The binder covers a surface of 6-carboxy-5,6,7,8-tetrahydropterin synthase from Myxococcia formed by two helices and a neighbouring loop. Nonpolar side chains lie along this surface, with acidic and basic residues around them. Every complex described here is a computed model, and every binding outcome is a prediction drawn from such models, not a measurement.

The target sequence is: MFEVSVQTTISASHRLRGHQGKCEKLHGHNWRIEATAGREELDGLGMVVDFSIFRQMLKEATASFDHTDLNGLPEFERVNPSSENLARIVYERLRPRLARGGVRLLRVTVWETEGSAAVYHEEE

The starting binder sequence is: NKEEQALRIEVLDLLLILSQMFMALVGKLQKGEKITKKELEEFDKNFDKMVKVFEKLNEKSKEELKGHVERTERYKKFLKKAAQ

Backbone model:
């Protein structure tokens, strides 16, 4: 299996409703968001997917979060804007589009800090 | 706005499809196989659709996606020459 990744960054504020600690207060992060695609065998150009196209798609899939208060977005009315939910939503936005091109999206990884990440993927 | 975003989504999805089709066809050529007339026609159909949608974009979007379109035009030229 070959894997390739692209990444982008968003800057946004959030709070986690019901946390009962400092995370329940509005605060900001620079999230690093990474999408990983894979292929069993390479042919043609020896690539899983064109990096520049893949990166542009990730950038557009995350653009609605950038420079926002995530708690004010419709996606987060009933779920907290956690790194876990960010990863899931980005995955769900990208997977059907990549599938149109026959590209397998393996996971989305969201780093809240350098040392803390959430990963979302589907069970196979 | 939402209309421009929908156009950008469609152009990018078609660029992805065309890129993946190109990689598959180059793979066939590397194995000594020939590109069929049907395969070339399907590439051209998707390419023409992509160009029509691209032309509807505003100037900022066109500038951002121009490099991808130019590379895909080179793919089309390569495939047409390789099919002769």
């Amino acid at each position: 299996m070959f894997e390739v990744s692209v990444q982008t960054t968003i800057s946004a504020s959030h709070r986690l409703r019901g946390h009962q600690g400092k995370c329940e207060k509005l605060h900001g992060h620079n999230w690093r968001i990474e999408a990983t695609a894979g292929r069993e065998e390479l042919d043609g150009l020896g690539m899983v997917v064109d990096f520049s196209i893949f990166r542009q798609m990730l950038k557009e899939a995350t653009a609605s979060f950038d420079h926002t208060d995530l708690n004010g977005l419709p996606e987060f009315e009933r779920v907290n804007p956690s790194s876990e939910n960010l990863a899931r939503i980005v995955y769900e936005r990208l997977r059907p589009r990549l599938a149109r091109g026959g590209v397998r999206l393996l996971r989305v990884t969201v780093w809240e800090t350098e040392g803390s990440a959430a990963v979302y993927h589907e069970e196979e | 706005n939402k209309e421009e975003q929908a156009l950008r989504i469609e152009v990018l999805d078609l660029l992805l499809i065309l890129s993946q089709m190109f990689m598959a066809l180059v793979g066939k050529l590397q194995k000594g196989e020939k590109i069929t007339k049907k395969e070339l026609e399907e590439f051209d159909k998707n390419f023409d659709k992509m160009v029509k949608v691209f032309e509807k974009l505003n100037e900022k979007s066109k500038e951002e996606l121009k490099g991808h379109v130019e590379r895909t035009e080179r793919y089309k030229k390569f495939l047409k020459k390789a099919a002769q």

The binder lays its first helix across this surface, with support from its third. Each mutant carries one binder mutation and is compared with the reference, the best design up to that point, which is initially the starting binder.

Mutating Asp13 to Trp, in the first helix, gives a predicted loss. The aspartate forms salt bridges with the target's Arg97 and Arg100, whereas the indole only rests against Arg100. This mutant alone cannot separate the removal of charge from the addition of bulk.

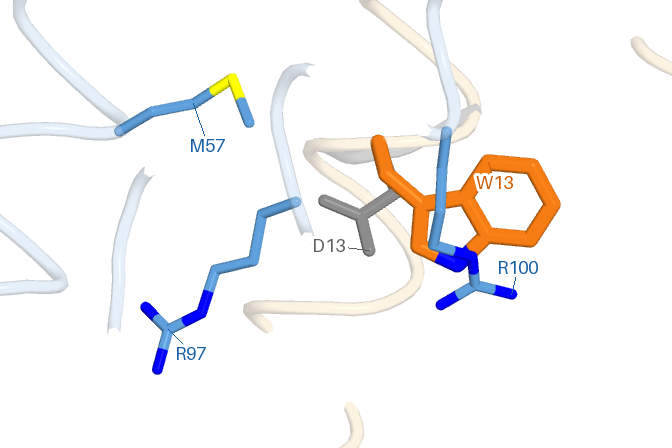
Asp13 to Trp near target Met57, Arg97 and Arg100, with the old side chain gray, the new one orange and target residues blue. Only one of the repeated predictions is pictured each time, with dashes for its possible hydrogen bonds; the discussion ignores those that don't recur across predictions.

With Gln20 to Glu, predicted affinity decreases sharply. Glutamine lies against the target's Gly101 and Val103; glutamate keeps Val103, leaves Gly101 and pairs with Arg39. The new salt bridge may not repay the cost of stripping water from a charge beside a nonpolar patch.

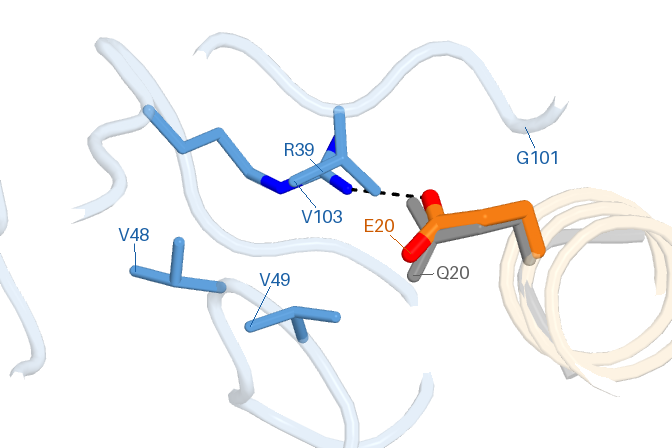
Gln20 to Glu, with target Arg39, Val48, Val49, Gly101 and Val103.

Ile17 to Asp is predicted to be damaging. Nonpolar contact with the target's Arg100 gives way to a salt bridge with the same residue, while binder Asp13 loses its close fit against Arg97. Aspartate is a poor helix former, and an exposed ion pair is probably a weak replacement for hydrophobic contact.

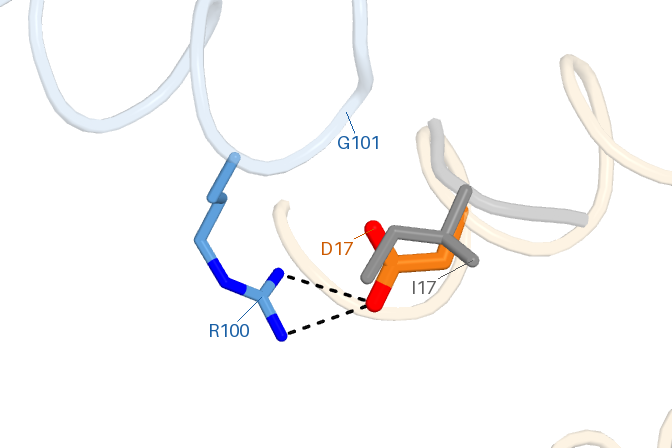
Ile17 to Asp, with target Arg100 and Gly101.

Replacing Phe22 with Leu leaves predicted affinity essentially unchanged. Both side chains meet Leu45 in the target loop, which suggests that an aliphatic group serves here as well as an aromatic ring. The reference retains phenylalanine.

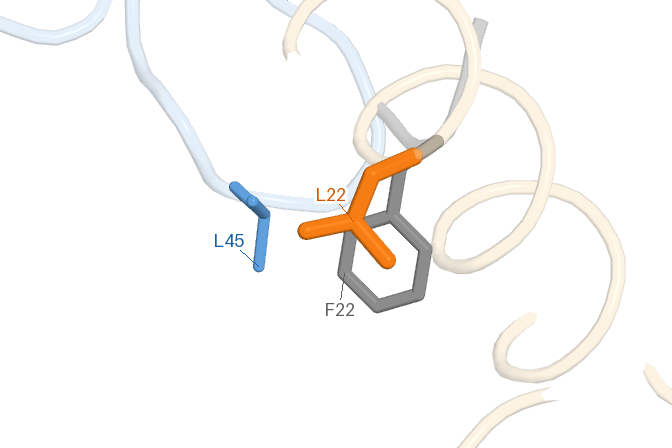
Phe22 to Leu, with target Leu45.

Leu16 to Trp is expected to hurt. Leucine sits at the centre of the interface, among the target's Ile53, Met57, Leu98, Gly101 and Val103. Tryptophan gives up Gly101, reaches Val49 and Phe54, and hydrogen bonds to the Leu98 backbone. These added contacts do not explain the loss, although the indole may be too large to fit without strain.

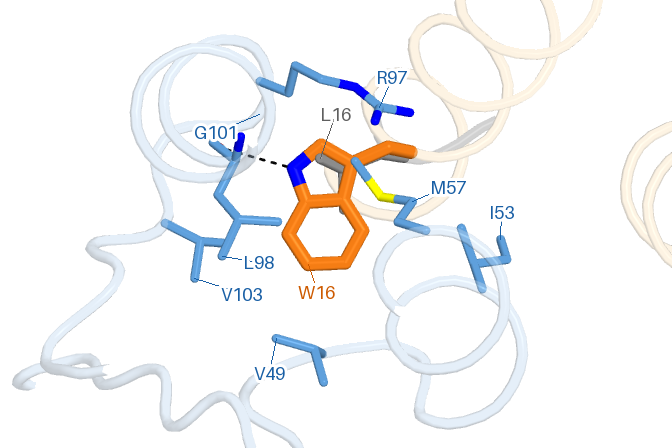
Leu16 to Trp, with target residues including Ile53, Met57, Leu98 and Val103.

Met23 to Gly brings a predicted gain. Methionine touches Leu45 and Met47 of the target loop. In its absence, the binder's backbone hydrogen bonds directly to the backbone of target Gly44, and binder Val26 comes into contact with Leu45. Removing the side chain apparently lets the loop settle closer to the helix. This mutant becomes the reference.

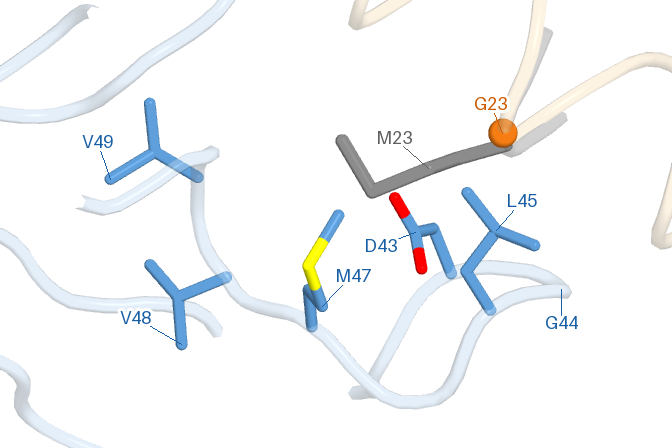
Met23 to Gly, with the target loop including Gly44, Leu45 and Met47.

Further along the first helix, Gln30 to Lys is predicted to be tolerated. Lysine preserves the hydrogen bond to the backbone of target Gly44, though it no longer lies against that residue. Either donor seems adequate, and glutamine stays.

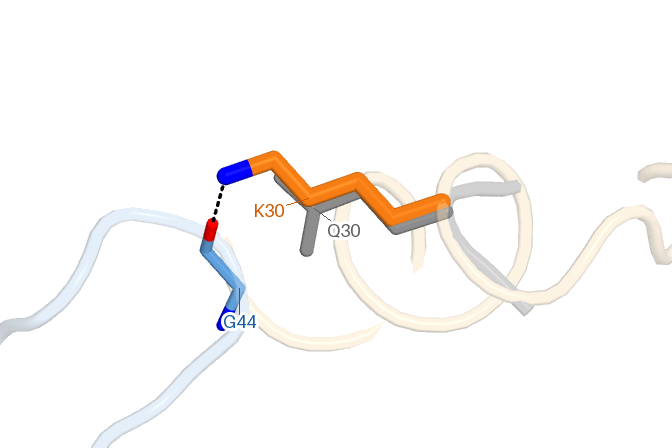
Gln30 to Lys, with target Gly44.

Leu16 to Phe yields neither a predicted gain nor a loss, so leucine is kept. The ring retains the target's Met57, Leu98 and Gly101, and exchanges Ile53 for Val49 and Val103. Taken with the tryptophan mutant, this suggests a hydrophobic pocket with room for a phenyl group but a limit on size.

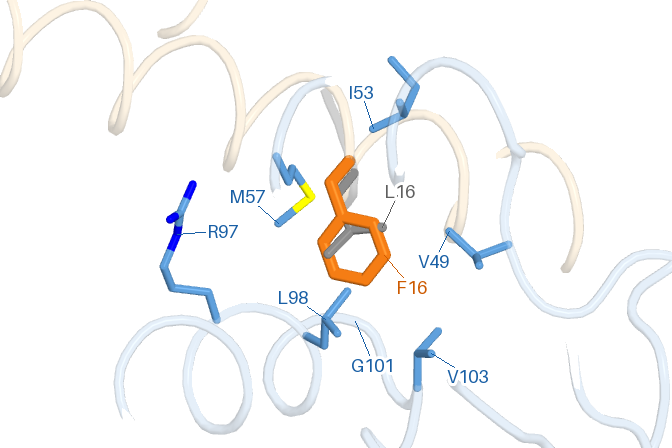
Leu16 to Phe, with target residues including Val49, Met57, Leu98 and Val103.

Near the binder's N terminus, Gln5 to Lys makes no appreciable difference to predicted affinity. Glutamine only grazes the target's Glu60, and lysine grazes Glu60 and Ser64 without forming a salt bridge. The position appears too peripheral to exploit the nearby acid.

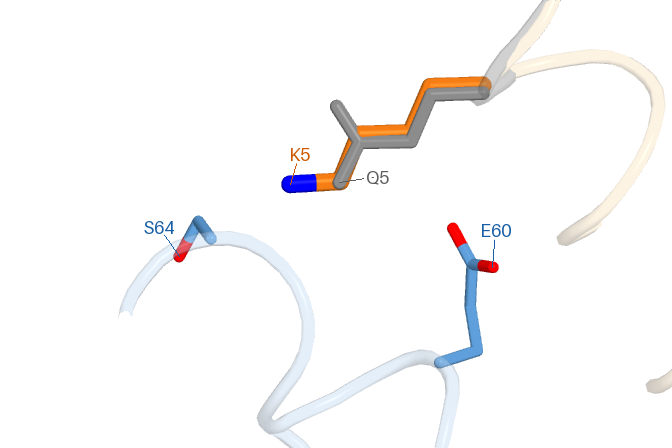
Gln5 to Lys, with target Glu60 and Ser64.

A large predicted loss follows from Ser19 to Pro. Serine has only slight contact with the target's Asp50 and Ile53, and proline has none that persists. However, binder Asp13 also loses its fit against target Arg97, and binder Leu65 parts from target Gln56. Proline lacks the amide hydrogen needed in mid-helix, so it probably distorts the main binding element.

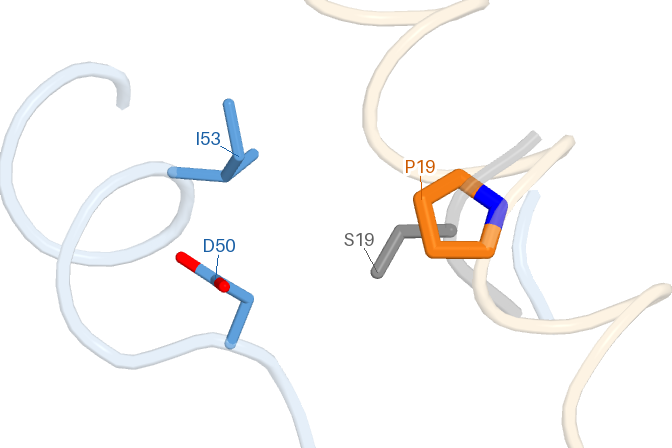
Ser19 to Pro, with target Asp50 and Ile53.

Glu10 to Gln is predicted to be neutral and is not adopted. The glutamate's salt bridge with target Arg100 disappears, and glutamine finds no stable partner. That bridge comes and goes among the models, consistent with a minor contribution.

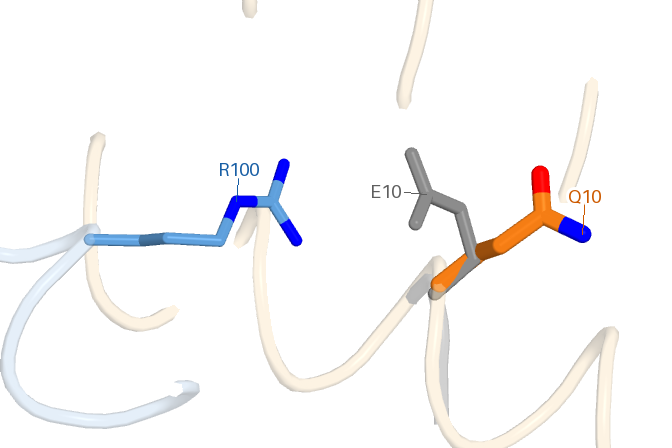
Glu10 to Gln, with target Arg100.

Predicted affinity decreases when Ile9 is mutated to Pro. Isoleucine leans against the target's Arg97, whereas the mutant offers that residue only a hydrogen bond from its backbone. Binder Leu65 again loses target Gln56. Reduced side-chain contact and a disturbed first helix are both plausible causes.

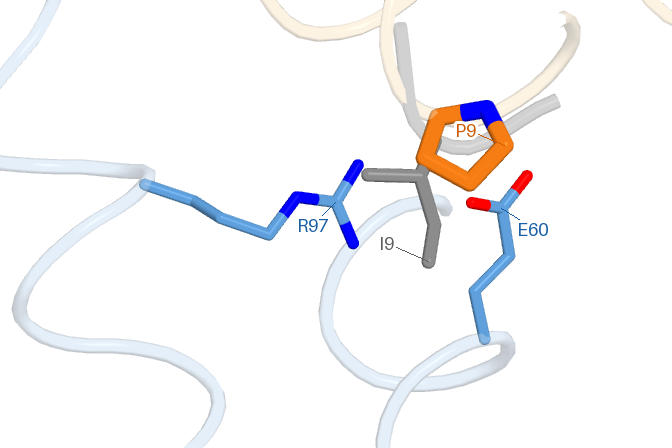
Ile9 to Pro, with target Glu60 and Arg97.

Leu12 to Ala also produces a predicted loss. Leucine fits against Gln56, Met57 and Glu60 on a target helix, while alanine hardly reaches that surface. Because alanine favors helices, the penalty most likely reflects unfilled space at the interface.

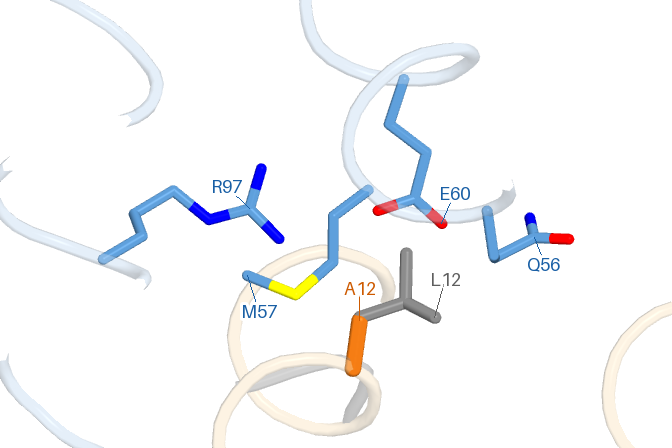
Leu12 to Ala, with target Gln56, Met57, Glu60 and Arg97.

Gly23 to Arg is expected to hurt. Arginine keeps the backbone hydrogen bond to target Gly44, touches Leu45 and Met47, and adds salt bridges with Asp43 and Asp50. Yet binder Val26 and Gln30 lose their close fit against Gly44. As with methionine, a long side chain here seems to hold the loop away from the helix.

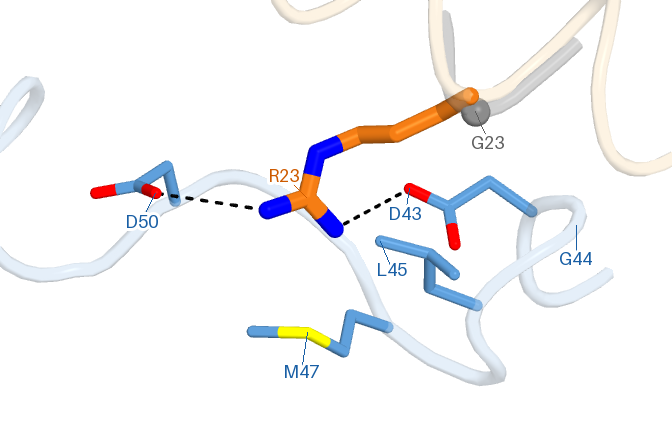
Gly23 to Arg, with target Asp43, Gly44, Leu45, Met47 and Asp50.

Ile9 to Trp is predicted to be advantageous. Where isoleucine reaches only the target's Arg97, the indole also covers Met57, Glu60 and Ala61, bridging the two target helices. In the binder's third helix, His68 gains a hydrogen bond to target Gln56. Burial of previously uncovered surface probably outweighs the contacts lost by binder Ile17 and Gln20. The reference now carries both Trp9 and Gly23.

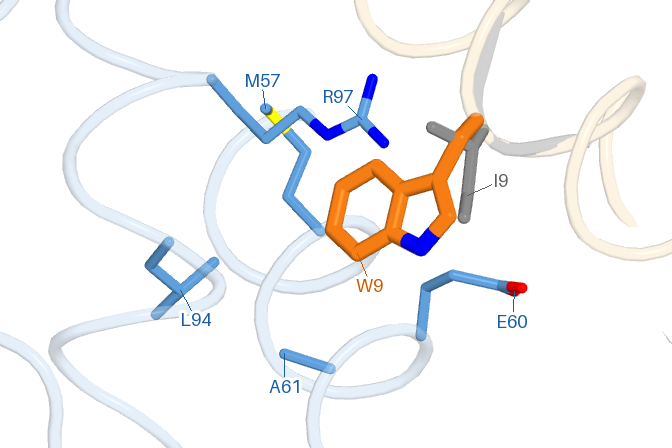
Ile9 to Trp, with target Met57, Glu60, Ala61, Leu94 and Arg97.

Asp13 to Thr leaves predicted affinity about level, and aspartate is retained. Threonine still touches target Arg100 but forms no salt bridge with it or with Arg97; binder Glu10 pairs with Arg100 instead. The charge at position 13 thus seems dispensable in this background, making bulk the likelier problem with tryptophan there.

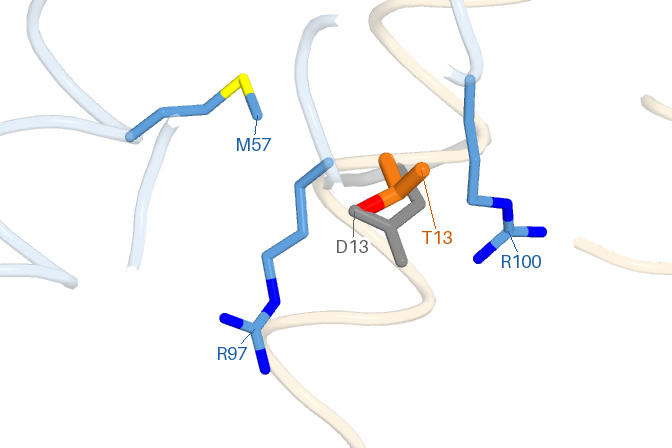
Asp13 to Thr, with target Met57, Arg97 and Arg100.

Gln5 to Glu is predicted to be tolerated, without any gain. It replaces a glancing contact with target Glu60 by a like charge close to that residue. Since neither lysine nor glutamate shifts the outcome, solvent probably screens charges at this edge.

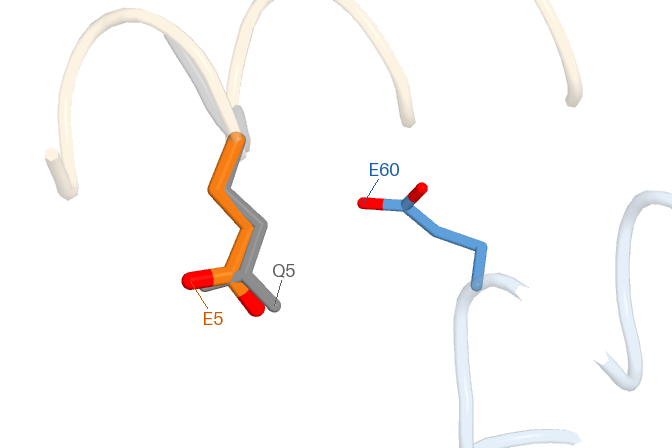
Gln5 to Glu, with target Glu60.

In the third helix, Arg71 to Gln has no evident effect on predicted affinity. Arginine makes a salt bridge with the target's Asp50 and a hydrogen bond with Ser52, and glutamine sustains neither. These polar contacts appear to add little, and the reference stands.

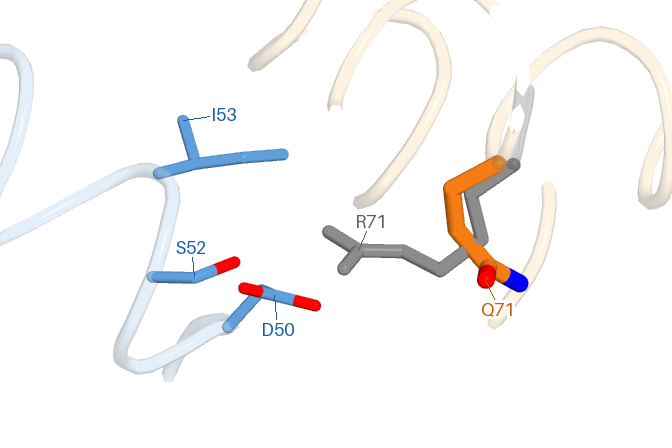
Arg71 to Gln, with target Asp50, Ser52 and Ile53.

The best design overall combines Met23 to Gly with Ile9 to Trp. It shows a large predicted gain over the starting binder, and its interface is modelled with confidence.

Its sequence is: NKEEQALRWEVLDLLLILSQMFGALVGKLQKGEKITKKELEEFDKNFDKMVKVFEKLNEKSKEELKGHVERTERYKKFLKKAAQ

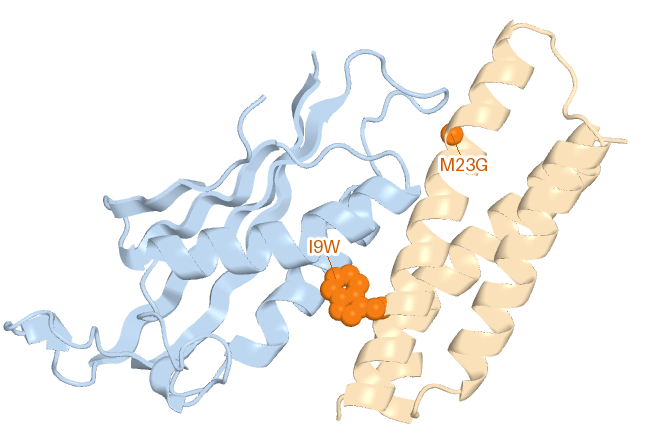
The final complex, with the target pale blue, the binder pale orange and the side chains that differ from the start as orange spheres.

For this target, the predictions favor an unbroken helix that presents hydrophobic side chains matched in size to the available space. Binder position 9 benefits from a large aromatic group between target Met57, Ala61 and Arg97. Position 12 needs the reach of leucine, position 16 takes leucine or phenylalanine in the pocket around Met57 and Leu98, and position 17 does better with isoleucine than aspartate. Beside the target loop, glycine is favored at position 23, allowing backbone contact with Gly44, while either nonpolar residue tried at 22 and either hydrogen-bond donor at 30 will serve.

The models argue against proline in the first helix, tryptophan at 13 or 16, long side chains at 23, and acidic residues at 17 or 20, where the latter position prefers neutral glutamine. The salt bridges from binder positions 10, 13 and 71 are individually dispensable, and no mutation that gives the substituted residue a new salt bridge improves predicted affinity. Close fit appears to matter more on this surface than added charge pairing.